The target is a DUF3240 domain-containing protein from Haliea, possibly just one domain of it.

Target sequence: MDELLVIMVPRELHDEMVDALMSLPDVSGFTVAAVSGFSREHSRLSLAEQVEGSRRISRFEVLHAPTQRPSLLMALASVAGRDRLRYWVQPVLESGYIGSDAAKPTLE

Starting nanobody, numbered sequentially rather than by an antibody scheme: EVQLQASGGGLVQAGGSLRLSCAASRSISSFRSMGWYRQAPGKQRELVASILRNGLTLYPDSVKGRFAISRDNAENTVYLQMNSLKPEDTAVYYCNTWVSGGQQFWGQGTQVTVSS

The predicted pose of the binder on its target:
């Protein structure tokens, strides 16, 4: 049963996180969304972020088998270094590919 | 197209050391990462060490503190220094690189055998 790792990565760490995840042999892929983070705590915002009133974040989503989680967390910890990055892991009820050749089309 | 040549494997007694080399056919300064992976008979290939473009290194707990990855951009070569070797480190070791555009390239393996 697969899991979904979600991690909020500050924009300045985006490339490092991509490189780290791509070095893991069992990671088939991941997606990244640019998002804005909002909190009552403003002391961690850059000057540009203070003007915008939000934090620039890359939200990474990594579908994985539970046996891969230790390697993923090691990579996340290495990229974070002295920073703390918010993450969580969600259970996935079902995953797969739509459009496989399991059924023959009737229109030939 | 990137060709990788791994070398430096061999037979060593437990507690010994080996240094693996992975020579690339072109400049490695632009590679996003280079890494060492190993596969023992009947097991899946696993990461042993990786070095990212910015110099950050990744190690699983099984080798952390015993193995060190480094690169020499002038020689287009990545090294794996393996110290305090254990019989469970016995495997075929492969180097790999990730380049811009999403392609991965694998070297041929080099055998490391650690006897007790």
């Amino acid at each position: 049963m697969d899991e979904l790792l979600v991690i909020m990565v500050p924009r300045e760490l985006h490339d490092e996180m991509v490189d780290a995840l791509m070095s893991l042999p069992d990671v088939s892929g991941f997606t990244v969304a640019a998002v804005s983070g909002f909190s009552r705590e403003h002391s961690r915002l850059s000057l540009a972020e203070q003007v915008e009133g939000s934090r620039r974040i890359s939200r990474f989503e990594v579908l994985h088998a539970p046996t891969q989680r230790p390697s993923l967390l090691m990579a996340l910890a290495s990229v974070a270094g002295r920073d703390r990055l918010r993450y969580w892991v969600q259970p996935v009820l079902e995953s797969g590919y739509i459009g496989s050749d399991a059924a023959k089309p009737t229109l030939e | 197209e990137v060709q990788l040549q791994a070398s430096g494997g061999g037979l060593v007694q437990a507690g010994g050391s080996l240094r693996l080399s992975c020579a690339a056919s072109r400049s490695i300064s632009s590679f996003r990462s280079m890494g060492w992976y190993r596969q023992a008979p009947g097991k899946q290939r696993e990461l042993v060490a990786s070095i990212l473009r910015n110099g950050l290194t990744l190690y699983p707990d099984s080798v952390k503190g015993r193995f060190a990855i480094s690169r020499d951009n002038a020689e287009n070569t990545v090294y794996l220094q393996m110290n305090s070797l254990k019989p469970e480190d016995t495997a075929v070791y492969y180097c790999n690189t990730w380049v811009s555009g999403g392609q991965q390239f694998w070297g041929q393996g080099t055998q490391v055998t650690v006897s007790s």

All the structures and binding outcomes here come from computation, and none has been measured.

## Step 1: L58A

Does L58A, in the binder's CDR2, push predicted affinity up or down?

Result: Down, sharply. L58 rests against the target's helical residues A20 and M74, and with alanine the model finds no convincing way to dock. The short side chain probably leaves this greasy patch uncovered.

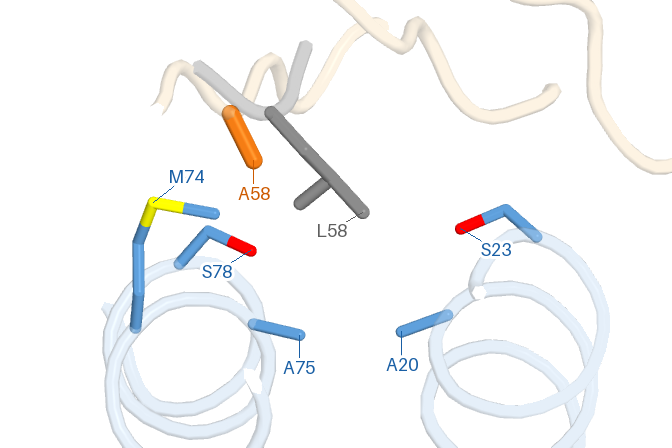
L58A near the target's A20, M74 and S78, with the old side chain gray, the new one orange and target residues blue. Throughout, dashed lines are the polar contacts of just the one model drawn; a bond that most other predictions lack is treated as absent in the text.

## Step 2: S33D and L56F

Do S33D in CDR1 and L56F in CDR2 undermine the starting design?

Result: Yes, predicted binding falls steeply. S33 grazes the target's D19 and S23, while L56 lies against its S78 and V79. The variant has no reliable pose. Aspartate might repel D19, or the ring might be too bulky, but the effects can't be separated.

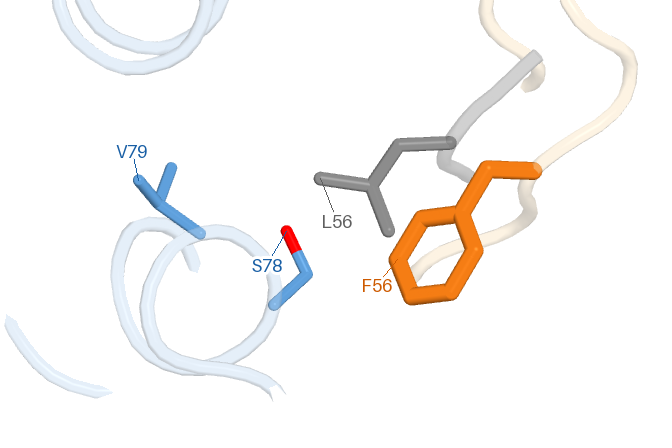
L56F beside the target's S78 and V79.

## Step 3: R32S and L52K

Is predicted binding lost with R32S in CDR1 and L52K in CDR2?

Result: Yes, it declines severely. R32 forms a salt bridge with the target's D19, and L52 covers D19 and A20. Serine gives up the charge pairing, while lysine brings charge to a spot that leucine filled. Either could explain why no trustworthy pose emerges.

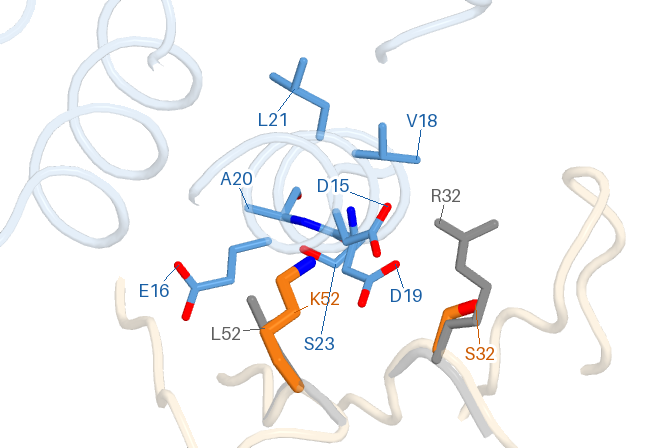
R32S and L52K laid onto the earlier design's pose, around the target's D19 and A20.

## Step 4: L56I and T57L

Going by the predictions, would I regret ordering L56I with T57L, both in CDR2?

Result: No, modelled binding improves. I56 keeps leucine's contacts with the target's S78 and V79 and also reaches E16. Where T57 only brushed S78, L57 hydrogen-bonds to it through its own backbone, so the pair may seat the loop better. Both edits carry forward.

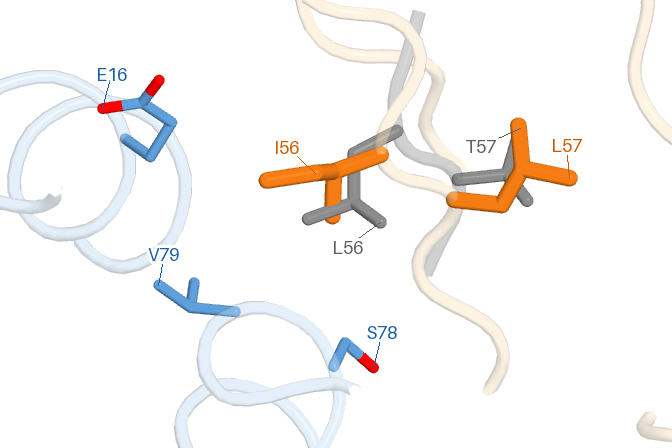
L56I and T57L with the target's E16, S78 and V79.

## Step 5: N54S

Which way does N54S, in CDR2, move predicted affinity?

Result: Up. Serine still touches the target's E16 but drops asparagine's hydrogen bond to it. Elsewhere, the binder's S33 gains a hydrogen bond to the target's S23, and its R53 loses a salt bridge to D19. That exchange doesn't clearly explain the gain, though a smaller residue may fit more easily. S54 stays.

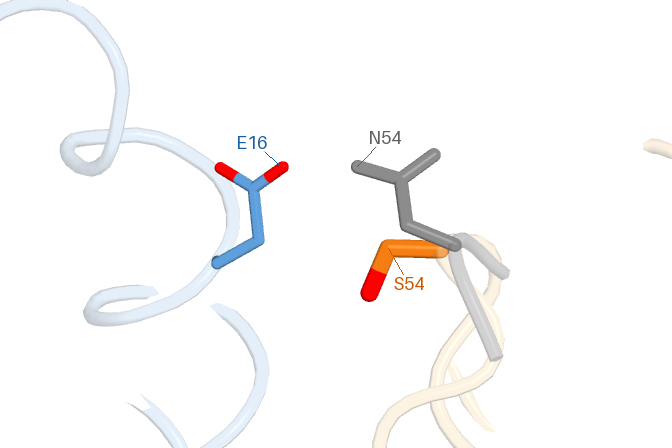
N54S next to the target's E16.

## Step 6: W98M and Q104F

Do W98M and Q104F, in CDR3, undermine the best design so far?

Result: No, they build on its predicted binding. W98 touches the target's V18, D19 and M22, and M98 keeps D19 and M22. F104 settles against M22, which glutamine hardly reached. A flexible chain and a ring plausibly share this hydrophobic residue well. The binder's L57 shows its bond to S78 again, while S33 loses its bond to S23. Both edits are kept.

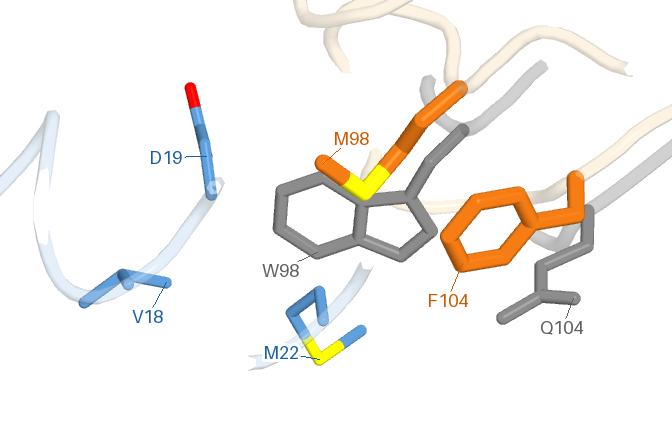
W98M and Q104F around the target's V18, D19 and M22.

## Step 7: S50D and Y59S

Does predicted binding suffer with S50D and Y59S in CDR2?

Result: Yes, it declines. D50 turns a glancing contact with the target's S23 into a hydrogen bond, and position 59 remains at the fringe of M74. However, the binder's F104 leaves M22 and its M98 shifts from D19 toward S23. The lost packing may outweigh the new bond, so neither edit is kept.

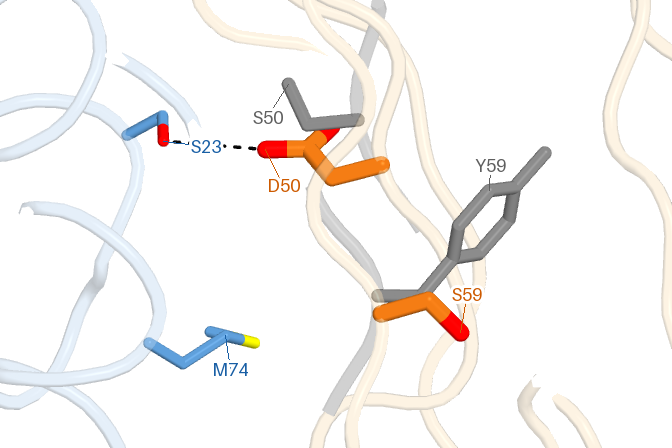
S50D and Y59S with the target's S23 and M74.

## Step 8: S50T

Is S50T an order I'd regret, judging by modelled binding?

Result: Not really, it is about unchanged. Threonine's extra methyl group makes fuller contact with the target's S23, and the binder's L58 adds contacts with A75 and S78. This small, neutral change seems tolerated without helping, and S50 remains.

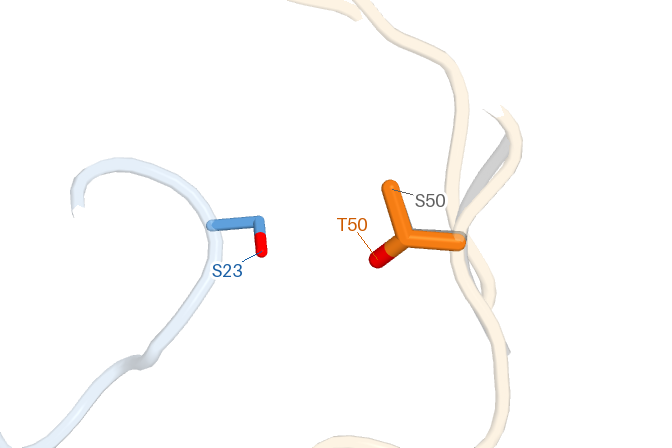
S50T beside the target's S23.

## Step 9: G102H and F104W

Do G102H and F104W, in CDR3, raise or lower predicted affinity?

Result: They lower it. H102 presses on the target's M22, which glycine only skimmed, and W104 touches M22 as phenylalanine did. The contacts don't explain the decline, though crowding or the loss of glycine's flexibility might. Both edits are dropped.

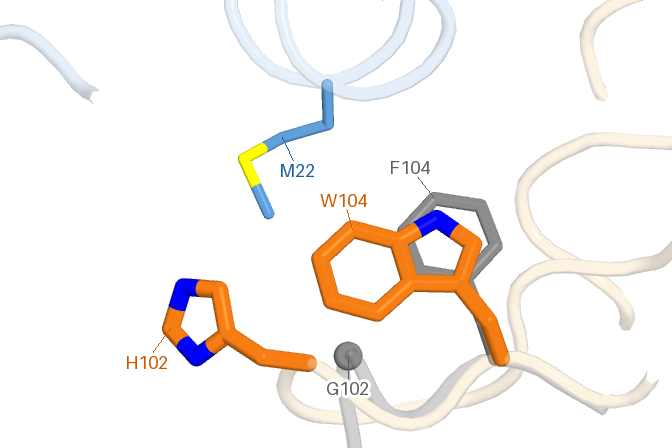
G102H and F104W around the target's M22.

## Step 10: R32L and F104P

Do R32L and F104P undermine what the best design so far does well?

Result: Yes, predicted binding is far weaker. L32 trades the salt bridge with the target's D19 for contact with M22, and P104 has no steady hold on the target. The binder's framework residue Y37 also loses its hydrogen bond to the backbone of S23. R53 on the binder picks up D19, but that apparently can't compensate.

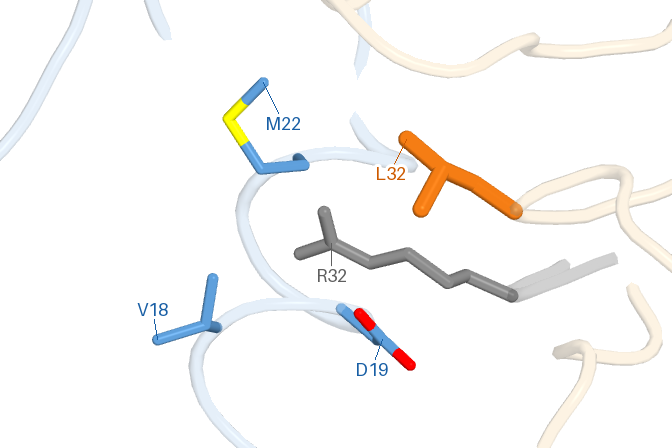
R32L near the target's V18, D19 and M22.

## Step 11: S33G and S50D

Is predicted binding lost with S33G and S50D?

Result: Yes, by a wide margin. Glycine gives up serine's light touch on the target's S23, while D50 again hydrogen-bonds to it. The binder's L58 comes off A20 and its S54 off E16. Both variants carrying D50 fare worse, hinting that an acid is unwelcome here, though it is never tested alone.

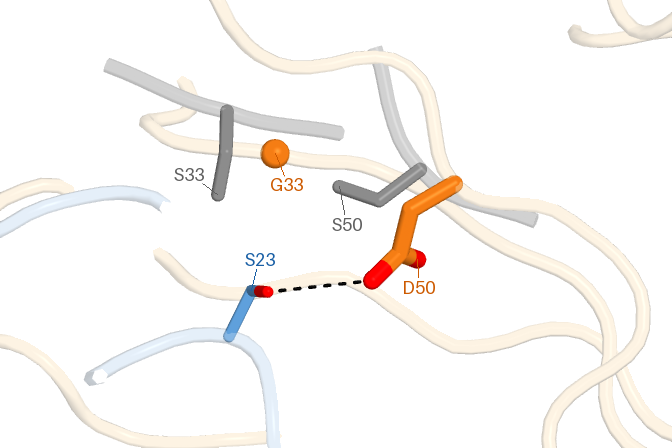
S33G and S50D beside the target's S23.

## Step 12: L58K and M98Y

On the predictions, would I regret ordering L58K with M98Y?

Result: Probably, as modelled binding gets much worse. The edits replace the leucine on the target's A20 and M74 and the methionine on its D19 and M22, and no dependable pose remains. Given step 1, a charge at 58 is a likely culprit, although tyrosine may contribute.

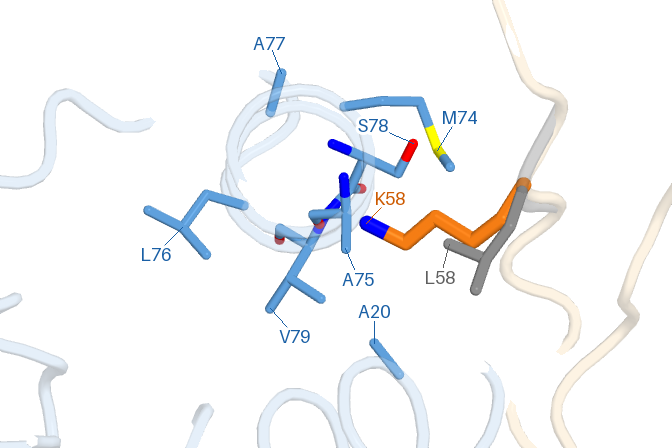
L58K laid onto the earlier design's pose, near the target's A20, M74 and S78.

## Step 13: L58S

Does L58S send predicted affinity up or down?

Result: Far down. Serine hydrogen-bonds to the target's S78 but abandons A20 and M74. The effects spread across the binder, with Y37 losing its bond to S23 and F104 leaving M22. This suggests that L58 helps position the whole interface.

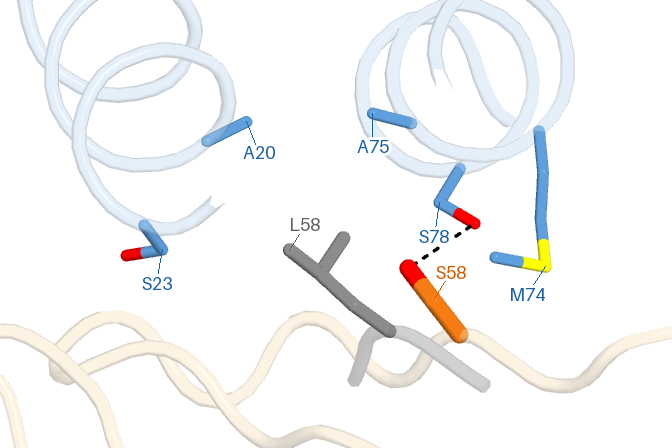
L58S among the target's A20, M74 and S78.

## Step 14: S33H and I56K

Do S33H and I56K undermine the best design so far?

Result: Yes, the predicted loss is large. H33 leans on the target's S23, while K56 forms a salt bridge with E16 and a hydrogen bond to the backbone of V79. But position 56 no longer touches S78, and the binder's L57 loses its bond there. The new polar links may not repay that loss, or histidine may crowd its site.

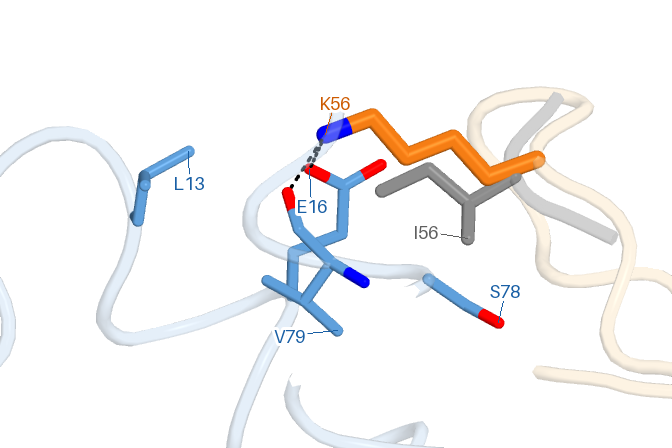
I56K with the target's E16, S78 and V79.

## Step 15: L58Q

Does L58Q cost any predicted binding?

Result: Yes, a great deal. Glutamine is close to leucine in size, still reaches the target's M74 and adds a hydrogen bond to S78. Yet it loses A20, and the binder's L57 and F104 let go of S78 and M22 respectively. Together with the alanine and serine results, this suggests position 58 needs both bulk and nonpolar character.

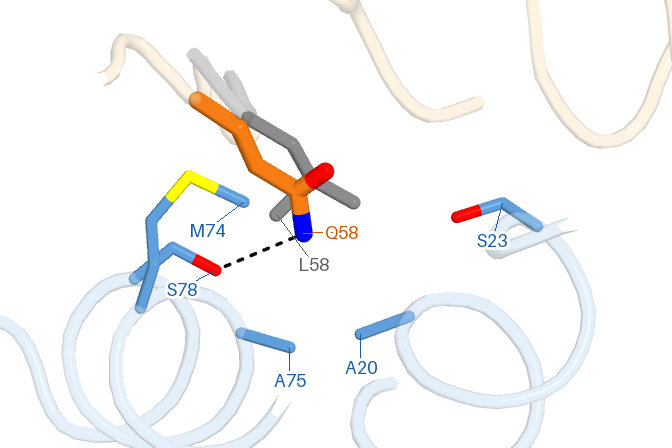
L58Q among the target's A20, M74 and S78.

## Step 16: I56L and M98Y

Would the predictions make me regret ordering I56L and M98Y?

Result: Probably, since modelled binding gets worse. The restored L56 touches the target's E16, S78 and V79, but the backbone bond from the binder's L57 to S78 disappears. Y98 holds M22 and loses D19. Either change could be responsible, and I56 and M98 stay.

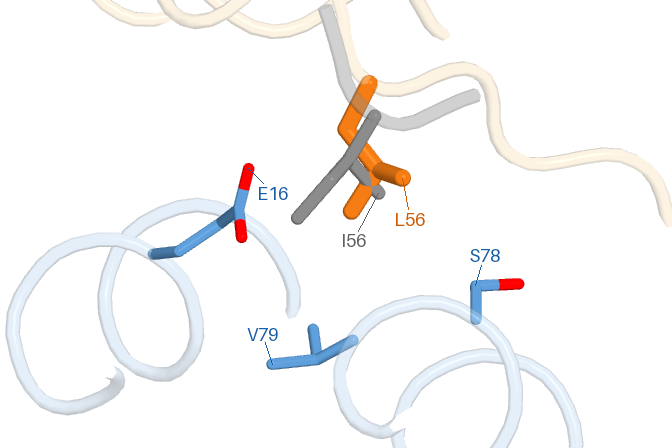
I56L beside the target's E16, S78 and V79.

## Step 17: R32K and S50R

Do R32K and S50R move predicted affinity up or down?

Result: Down, heavily. K32 preserves the salt bridge to the target's D19 but lacks arginine's packing against it. R50 lies against S23 and hydrogen-bonds to its backbone. The contacts hardly account for so large a fall, though arginine may be too big for position 50.

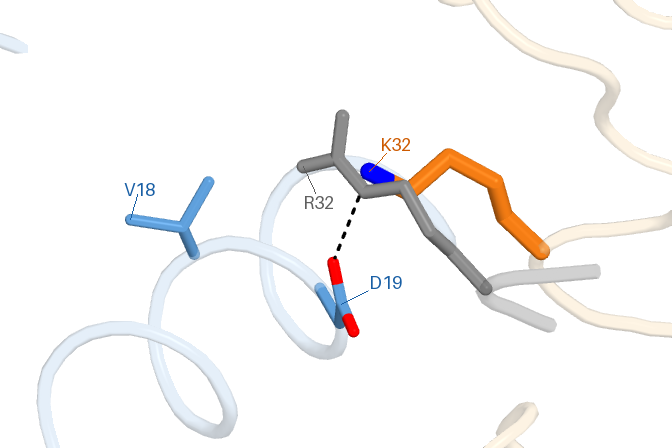
R32K near the target's V18 and D19.

## Step 18: S33N and L52M

Do S33N and L52M undermine the best design so far?

Result: Yes, predicted binding drops a long way. N33 hydrogen-bonds to the backbone of the target's D19, and M52 extends leucine's contacts with D19 and A20 to E16. Meanwhile, the binder's L57 loses its bond to S78. The longer side chains may nudge CDR2 out of place, but that is only an inference.

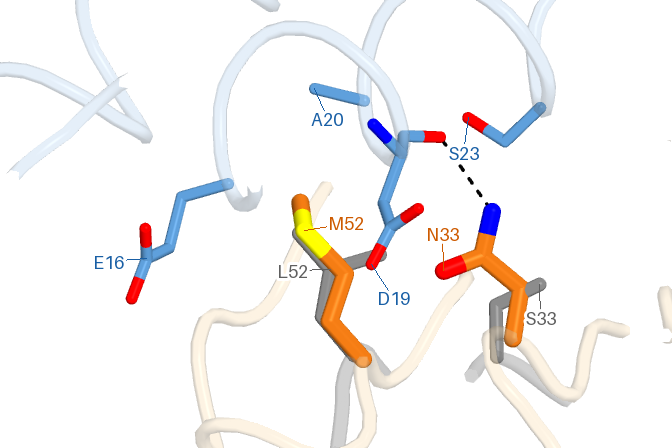
S33N and L52M with the target's E16, D19, A20 and S23.

## What this target wants

The best design overall comes from step 6 and carries N54S, L56I, T57L, W98M and Q104F. It has a confidently modelled interface and is predicted to bind far better than the start.

Final sequence: EVQLQASGGGLVQAGGSLRLSCAASRSISSFRSMGWYRQAPGKQRELVASILRSGILLYPDSVKGRFAISRDNAENTVYLQMNSLKPEDTAVYYCNTMVSGGQFFWGQGTQVTVSS

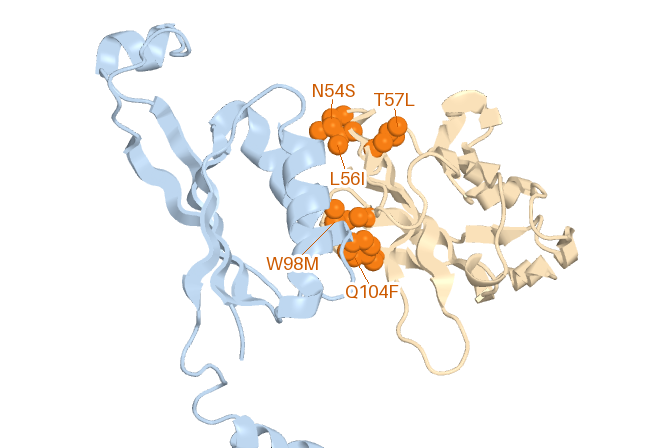
The final complex, with the target pale blue, the binder pale orange and side chains that differ from the start as orange spheres.

The predictions favor nonpolar cover for the target's helical surface. The clearest case is the binder's L58 on A20 and M74, where alanine, serine and glutamine each cause a large modelled loss. Nearby, they favor L52 over D19 and A20, a small serine at 54 beside E16, and the I56 and L57 pair along S78. In CDR3, they favor M98 and F104 together around the target's M22.

The favored design also keeps a few polar links: its R32 pairs with the target's D19, its Y37 bonds to the backbone of S23 while resting on P25, and its L57 backbone bonds to S78. Small, neutral residues seem to suit binder positions 33 and 50, with threonine tolerated at 50.

The predictions argue against charges at 50, 52, 56 and 58, and against tyrosine at 98 or extra bulk at 102 and 104, although that evidence comes from paired edits. Above all, they disfavor trading hydrophobic packing for a new hydrogen bond or salt bridge.